Biochemist: The target is Immunity protein 21 of a polymorphic toxin system, with this sequence: MAELVRKQHIDADVGYNTFGLQESDDADLPVPFPDDFDYDTFLSTHPGRLDITSGGHTHTAAVTVEVWDGPPPEQDPASWDEQAEADFESTSGQVAVWSMSLGRADDVITLADSGGTWQVRVSCAGRAEAAALSGGEGTGTGVERYLVQFWPAGS
The starting design, a 73-residue minibinder, is: DLLKRLLKFFKYIRKKRKEYEKENKDDENYVEVHVKIFVDAVKKFDIPFDEDELELFRRKLEKRQERRKERRQ
Structures and verdicts alike are a prediction model's view of the interface, not lab results. The first mutant carries three changes: Arg17Gln in helix 1, with Glu53Asp and Arg67Lys in helix 3. Is binding to the target tightened or loosened?

Structural biologist: Seemingly neither, as modelled, so the starting design remains the current lead. Arg17 hydrogen-bonds to the backbone of the target's Ser101 and lies against its Leu102; Gln17 keeps only the hydrogen bond. Glu53 hydrogen-bonds to the target's His57, whereas Asp53 just grazes His57 and Thr58. Arg67 had slight contact with the target's Asp107, and Lys67 has none that lasts. Gln17 is still polar, which may be why losing the charge costs little.

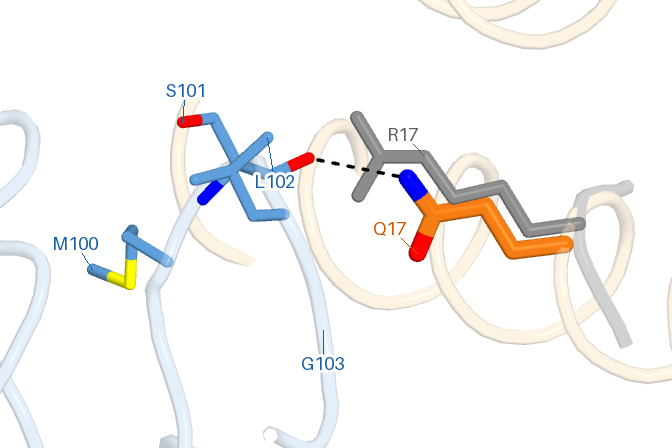
Close-up of Arg17Gln, with the old side chain in gray, the new one in orange and the target's Met100, Ser101, Leu102 and Gly103 in blue. Throughout, dashed lines are the polar contacts of just the one model drawn; only those that persist from model to model count as bonds in the text.

Biochemist: Now Arg14Leu in helix 1 and Lys60Gln in helix 3, together. Does binding survive intact?

Structural biologist: Yes, and it is predicted to improve, so this mutant becomes the current lead. Leu14 keeps Arg14's contact with the target's Trp98 but gives up Val31 and Pro32. Gln60 loses Lys60's salt bridge with the target's Asp13, yet still rests on Asp13 and Leu102, and it hydrogen-bonds to the backbone of Val14 as well as His59. Elsewhere, the binder's Lys63 gains a salt bridge with the target's Asp11. Gln60 probably suits a site offering backbone polar groups, but the two changes can't be credited separately.

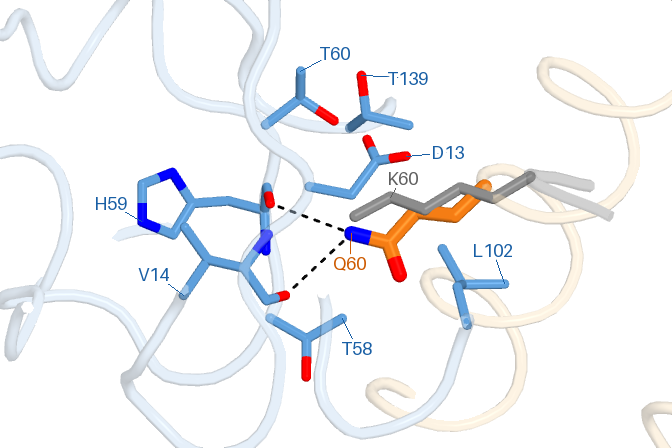
Close-up of Lys60Gln with the target's Asp13, Val14, Thr58, His59, Thr60, Leu102 and Thr139.

Biochemist: On that lead, take Glu53Gln and Leu61Tyr, both in helix 3. Does the variant represent an improvement in binding to the target?

Structural biologist: No, a regression by prediction, and the current lead stands. Gln53 keeps both the hydrogen bond and the packing with the target's His57. Tyr61 still covers the target's Leu102, as Leu61 did, and adds a hydrogen bond to the backbone of Ser101. The only contact lost is between the binder's Arg59 and the target's Gly138. The contacts don't explain the drop; Tyr61's extra bulk may be a strain.

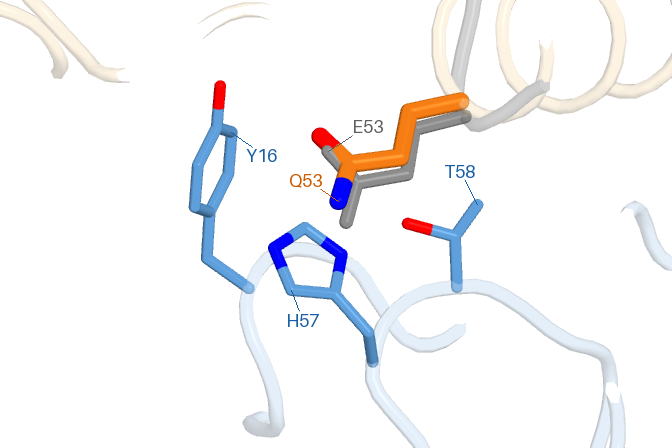
Close-up of Glu53Gln with the target's Tyr16, His57 and Thr58.

Biochemist: Two more helix 3 changes: Arg59His and Arg68Gln. Tighter or looser?

Structural biologist: Seemingly neither, in the model's view, and the lead is unchanged. His59 moves from the target's Gly138 to Thr139. Arg68 had a salt bridge and packing with the target's Asp106, and Gln68 keeps only a light touch. Other positive side chains remain nearby, which may cushion the loss.

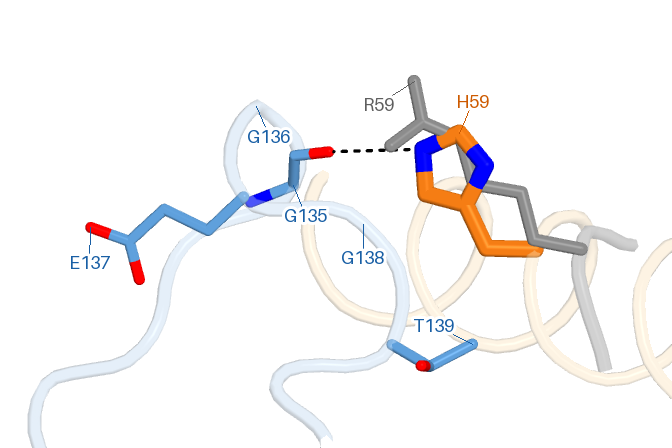
Close-up of Arg59His with the target's Gly135, Gly136, Glu137, Gly138 and Thr139.

Biochemist: What about Phe10Tyr in helix 1 with Arg64Thr in helix 3? Does binding survive?

Structural biologist: No, it is predicted to weaken severely, and the lead stays. In the lead, Phe10 sits against the target's Tyr16, Phe33 and Met100, while Arg64 hydrogen-bonds to the backbone of Leu102 and Arg104 and covers Leu102. The model can't settle on a placement for the mutant, so its new contacts can't be read. Thr64 is probably too short to do Arg64's work, though Tyr10 changed at the same time.

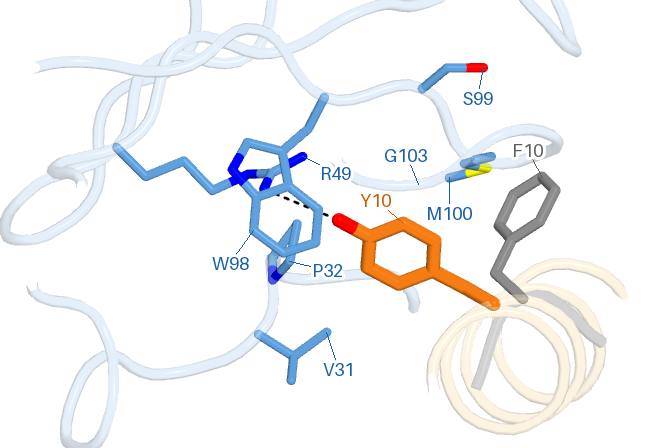
Close-up of Phe10Tyr with the target's Val31, Pro32, Arg49, Trp98, Ser99, Met100 and Gly103.

Biochemist: Next, Leu7Trp and Ile13Gln in helix 1, plus Arg64Val in helix 3. Is this an improvement?

Structural biologist: No; binding is predicted to be neither better nor worse, and the lead holds. Trp7 keeps the target's Phe33 and adds Val31. Gln13 has only slight contact with Met100 and Ser101, much like Ile13. Val64 loses all of Arg64's steady contacts. Meanwhile the binder's Phe10 leaves the target's Tyr16 and Phe33 for Pro32 and Trp98, and Phe9 reaches Met100. The added hydrophobic contact may offset the lost polar ones.

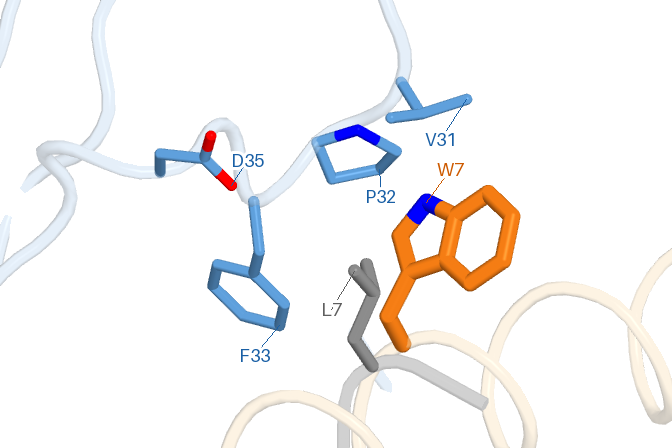
Close-up of Leu7Trp with the target's Val31, Pro32, Phe33 and Asp35.

Biochemist: And Arg17Glu in helix 1 with Arg64Leu in helix 3: tightened or loosened?

Structural biologist: Loosened, and by a large margin in the predictions; the lead stays. Arg17 and Arg64 both hydrogen-bond to the backbone of the target's Leu102 and pack against it, and Arg64 also reaches the backbone of Arg104. The mutant has no trustworthy placement from which to read contacts. Removing two positive charges, and adding a negative one, is a likely handicap against a target this acidic.

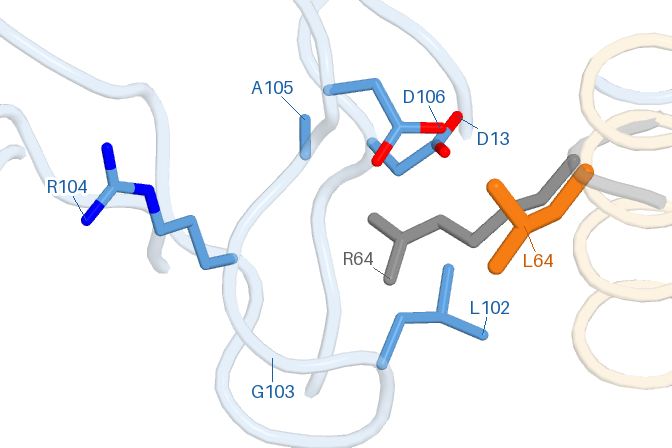
Close-up of Arg64Leu, the variant laid onto the earlier design's pose, with the target's Asp13, Leu102, Gly103, Arg104, Ala105 and Asp106.

Biochemist: Then Phe9Leu in helix 1, with Leu56Gly and Arg67Ile in helix 3. Does binding survive intact?

Structural biologist: Yes, intact as far as the model can tell, but no better, so the lead is kept. Leu9 loses Phe9's contact with the target's Tyr16. Leu56 rests on Thr58 and Gly135, while Gly56 only skims Thr58 and Thr139. Residue 67 has no steady partner before or after. These losses would suggest a weaker design, so the contacts don't explain the even result.

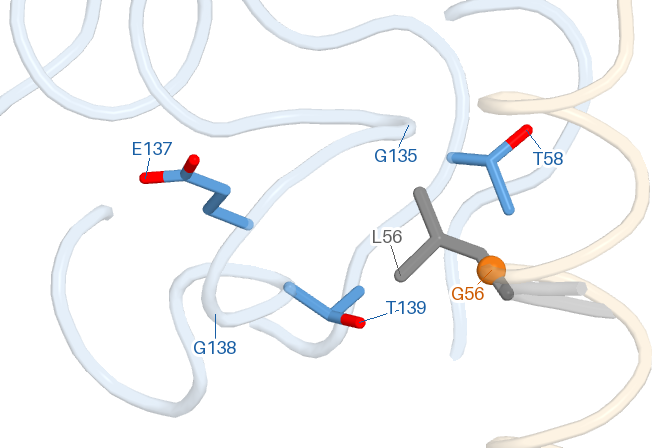
Close-up of Leu56Gly with the target's Thr58, Gly135, Glu137, Gly138 and Thr139.

Biochemist: Consider Phe49Tyr in a loop, with Leu56Val and Arg67Lys in helix 3. An improvement?

Structural biologist: Yes, a predicted improvement, and this mutant is the new current lead. Tyr49 makes slight contact with the target's Tyr16, where Phe49 had nothing steady. Val56 keeps Thr58 and trades Gly135 for Thr139. Lys67 forms a salt bridge with the target's Asp107, a natural pairing of opposite charges that may help, though three changes arrived together.

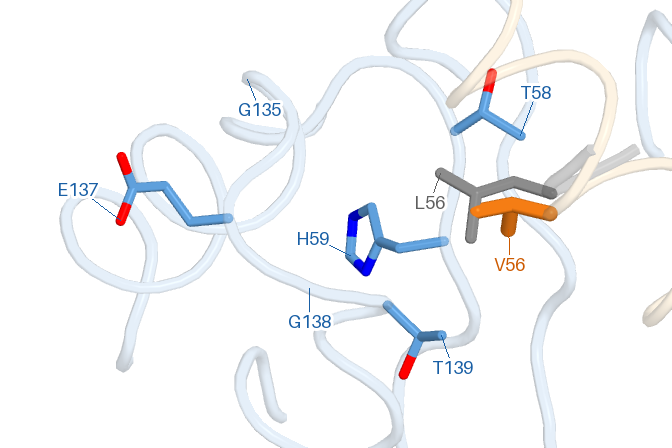
Close-up of Leu56Val with the target's Thr58, His59, Gly135, Glu137, Gly138 and Thr139.

Biochemist: On the new lead, Gln60Thr and Arg64Glu, both in helix 3. Tighter or looser?

Structural biologist: Much looser, according to the prediction, so the lead stays. Thr60 keeps the target's Leu102 but loses Asp13 and the hydrogen bonds to the backbone of Val14 and His59. Arg64 had a salt bridge with Asp13, hydrogen bonds to the backbone of Leu102 and Arg104, and packing on Leu102 and Ala105. Glu64 instead sits close to the target's Asp106, and repulsion between like charges is a likely part of the damage. Lys67's salt bridge with Asp107 disappears too.

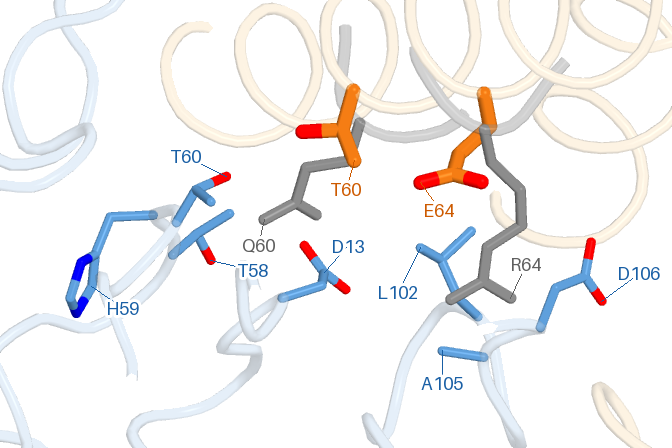
Close-up of Gln60Thr and Arg64Glu with the target's Asp13, Thr58, His59, Thr60, Leu102, Ala105 and Asp106.

Biochemist: Phe10Met in helix 1, with Phe57Arg and Arg59Pro in helix 3. Does binding survive?

Structural biologist: No, it is expected to weaken greatly, and the lead remains. Met10 keeps the target's Met100 but exchanges Tyr16 and Phe33 for Pro32 and Trp98. Phe57 packs against Ser101 and Leu102, while Arg57 has just a hydrogen bond to Ser101. Arg59's slight contact with Thr139 vanishes with Pro59. Proline tends to disrupt helices, a plausible cause, but the trio can't be untangled.

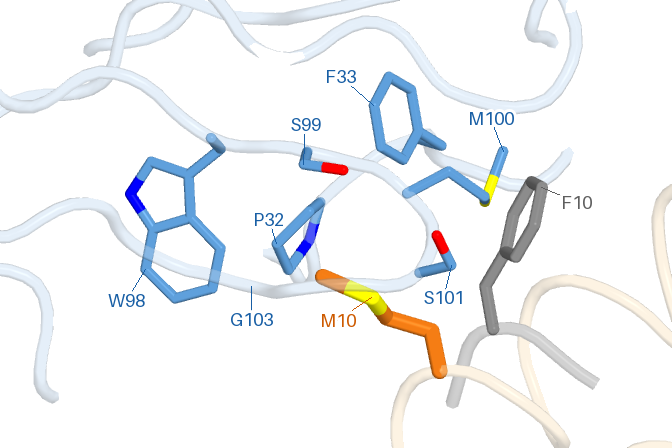
Close-up of Phe10Met with the target's Pro32, Phe33, Trp98, Ser99, Met100, Ser101 and Gly103.

Biochemist: Now two helix 1 changes, Leu7Ile and Arg17Gln. Is the pair an improvement?

Structural biologist: Yes, the model favors it, and it becomes the current lead. Ile7 stays on the target's Asp35 but loses Phe33. Gln17 retains both of Arg17's contacts, the hydrogen bond to the backbone of Ser101 and the packing on Leu102. Nothing new appears at the interface, so the contacts leave the gain unexplained.

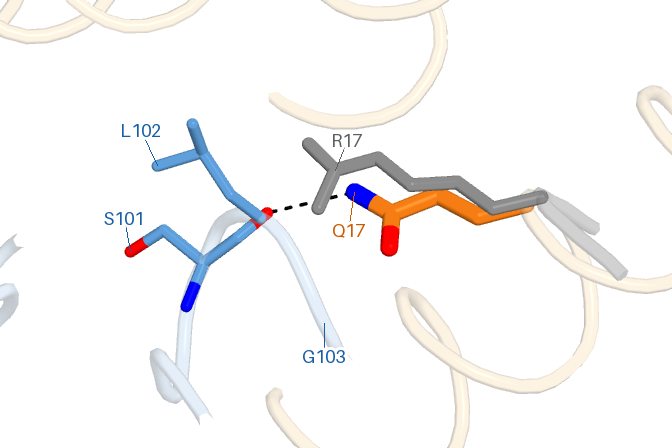
Close-up of Arg17Gln with the target's Ser101, Leu102 and Gly103.

Biochemist: From there, Leu6Phe in helix 1 and Leu61Phe in helix 3. Tightened or loosened?

Structural biologist: Loosened, with a large predicted loss, so the lead is kept. Yet Phe6 still meets the target's Tyr16, and Phe61 still meets Leu102, just as the leucines did. The one contact lost is Arg64's with Ala105. Two bulkier rings may crowd a close fit, though the contacts alone don't show it.

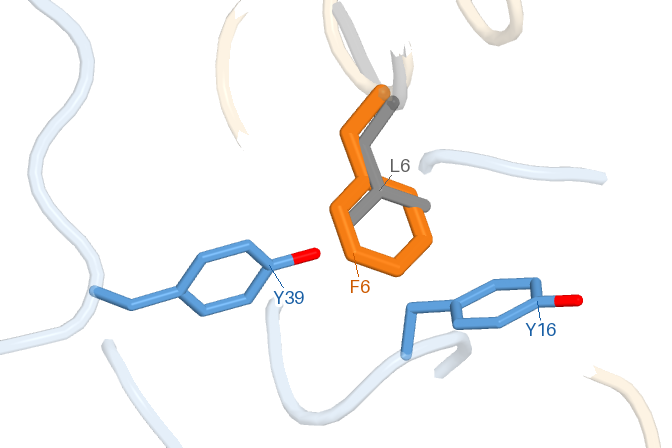
Close-up of Leu6Phe with the target's Tyr16 and Tyr39.

Biochemist: Val42Thr in helix 2, with Arg64His and Arg68Ala in helix 3. Does binding survive intact?

Structural biologist: No, it is predicted to fall sharply, and the lead stands. Thr42 grazes the target's Tyr16 just as Val42 did. His64 loses Arg64's hydrogen bonds to the backbone of Leu102 and Arg104, along with its packing. Ala68 loses Arg68's salt bridge with Asp106, and the binder's Arg71 lets go of Asp107. Less positive charge facing these aspartates is the likely problem.

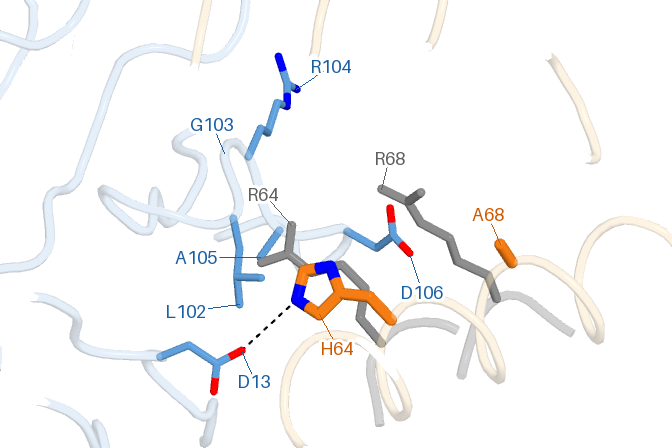
Close-up of Arg64His and Arg68Ala with the target's Asp13, Leu102, Gly103, Arg104, Ala105 and Asp106.

Biochemist: Phe10Tyr returns, this time with Leu14Phe, also in helix 1. An improvement?

Structural biologist: No; the computed binding is neither better nor worse, and the lead is unchanged. Tyr10 keeps the target's Met100 and swaps Tyr16 and Phe33 for Val31, Pro32 and Trp98. Phe14 holds Trp98 but loses Pro32. Lys11's salt bridge with Asp35 goes, while Leu3 and Ile7 gain Phe33. Tyr10 is still aromatic, which may be why this greasy surface accepts it.

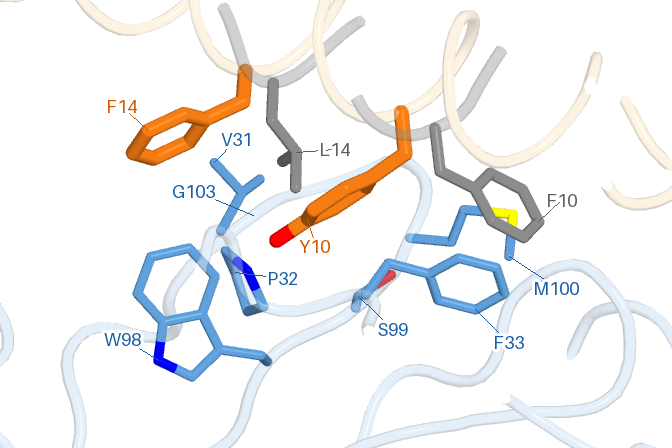
Close-up of Phe10Tyr and Leu14Phe with the target's Val31, Pro32, Phe33, Trp98, Ser99, Met100 and Gly103.

Biochemist: Leu3Phe in helix 1 and Arg64Lys in helix 3. Tighter or looser?

Structural biologist: Looser, by prediction, and the lead stays. Phe3 keeps Leu3's partners, the target's Phe37 and Tyr39. Lys64 keeps the hydrogen bonds to the backbone of Leu102 and Arg104 but loses the packing on Leu102 and Ala105. Arg68 also loses its contacts with Asp106. Lysine matches arginine's charge but not its broad, flat end, which may account for the lost packing.

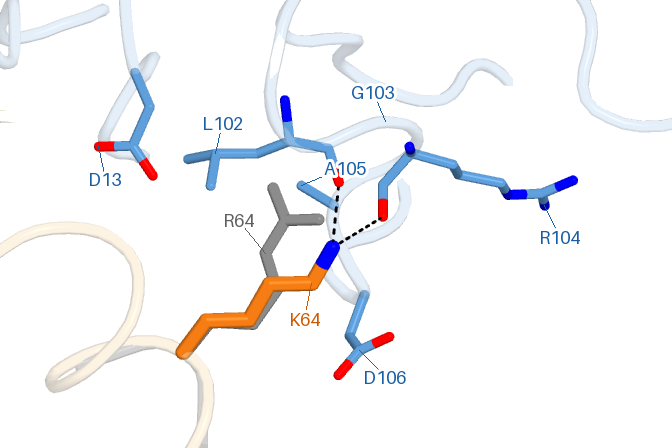
Close-up of Arg64Lys with the target's Asp13, Leu102, Gly103, Arg104, Ala105 and Asp106.

Biochemist: Glu53Asp and Arg59Glu, both in helix 3. Does binding survive?

Structural biologist: Yes, intact in the model but not improved, so the lead holds. Asp53 keeps Glu53's packing on the target's His57 and Thr58 and adds a hydrogen bond to His57. Glu59 touches Thr139 as lightly as Arg59 did. Lys63 loses its salt bridge with Asp11, which may cancel the gain.

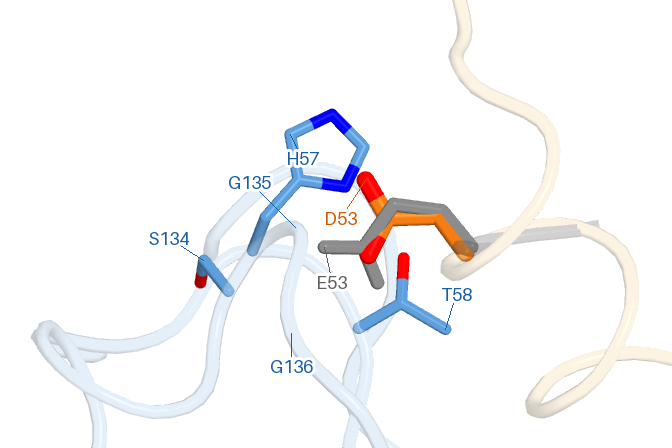
Close-up of Glu53Asp with the target's His57, Thr58, Ser134, Gly135 and Gly136.

Biochemist: The same two positions, now Glu53Ala and Arg59Leu. Is that an improvement?

Structural biologist: No; it is modelled as neither better nor worse, and the lead remains. Ala53 is reduced to slight contact with the target's His57 and Thr58, and Leu59 still only grazes Thr139. Asp52 gains Gly135. Ala53 is small and nonpolar, so the contact it gives up probably mattered little.

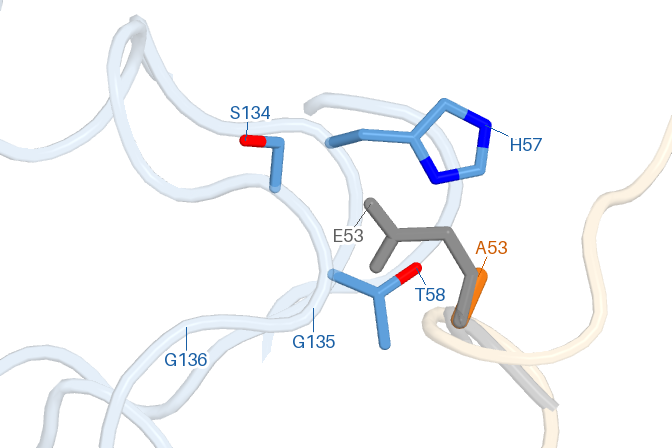
Close-up of Glu53Ala with the target's His57, Thr58, Ser134, Gly135 and Gly136.

Biochemist: Glu53Asp again, paired with Phe57Tyr in helix 3. Tightened or loosened?

Structural biologist: Tightened, by the model's estimate, and this mutant becomes the current lead. Tyr57 keeps Phe57's packing on the target's Ser101 and Leu102 and adds a hydrogen bond to the backbone of Ser101. Asp53 again hydrogen-bonds to His57, and Lys63 gains a hydrogen bond to Thr141. Tyrosine adds a polar group to an aromatic ring, which fits a site that is part greasy, part polar. Asp53 brought no gain beside Glu59, which hints at Tyr57, but neither change was tried alone.

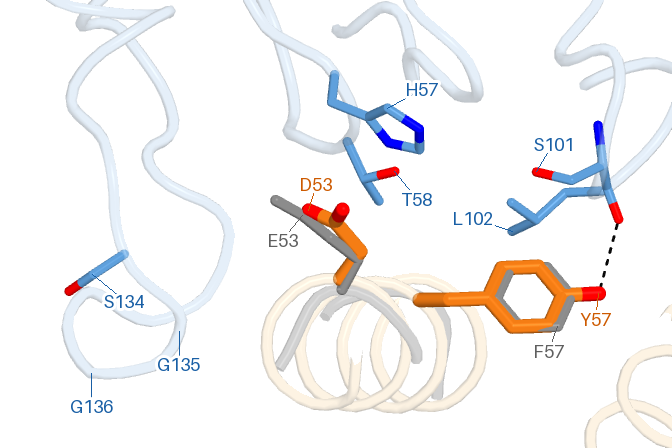
Close-up of Phe57Tyr and Glu53Asp with the target's His57, Thr58, Ser101, Leu102, Ser134, Gly135 and Gly136.

Biochemist: Where does that leave the design, and what does this target want from a binder?

Structural biologist: That lead is the overall best, predicted to bind far better than the start. It carries Leu7Ile, Arg14Leu, Arg17Gln, Phe49Tyr, Glu53Asp, Leu56Val, Phe57Tyr, Lys60Gln and Arg67Lys: DLLKRLIKFFKYILKKQKEYEKENKDDENYVEVHVKIFVDAVKKFDIPYDEDDLEVYRRQLEKRQEKRKERRQ

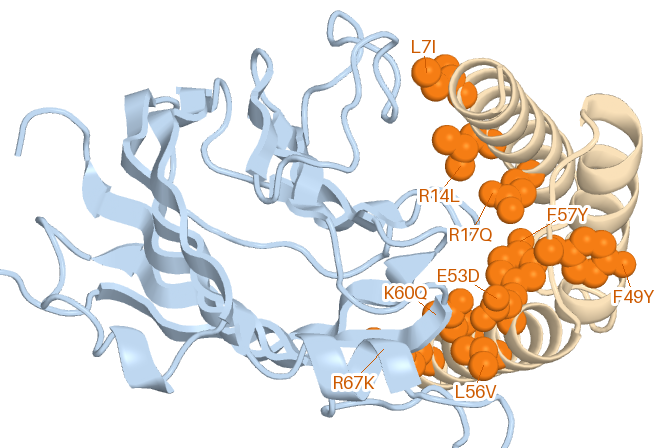
The whole final complex, with the target in pale blue, the binder in pale orange and the side chains that differ from the start as orange spheres.

Biochemist: And the lessons?

Structural biologist: The predictions favor a greasy face on helix 1. Leu3, Leu6, Ile7, Phe9 and Phe10 cover the target's Tyr16, Phe33, Phe37, Tyr39 and Met100. An aromatic side chain looks safest at 10, where tyrosine was tolerated in one pairing. Leucine looks best kept at 6 and 61, since larger rings there came only with losses.

Helix 3 needs polar reach and positive charge. Arg64 is the position to guard: five of its six replacements came with weaker predicted binding, and only valine, in a trio, broke even. Lys67, Arg68 and Arg71 answer the target's Asp106 and Asp107, though glutamine at 68 was tolerated. Gln60 and Tyr57 combine packing with hydrogen bonds to the target's backbone, and Gln17 does the same from helix 1. Positions 53 and 59 are more forgiving.

What to avoid is negative charge at 17 or 64, and probably proline at 59. Most changes were tested in company, so these remain leanings rather than proofs.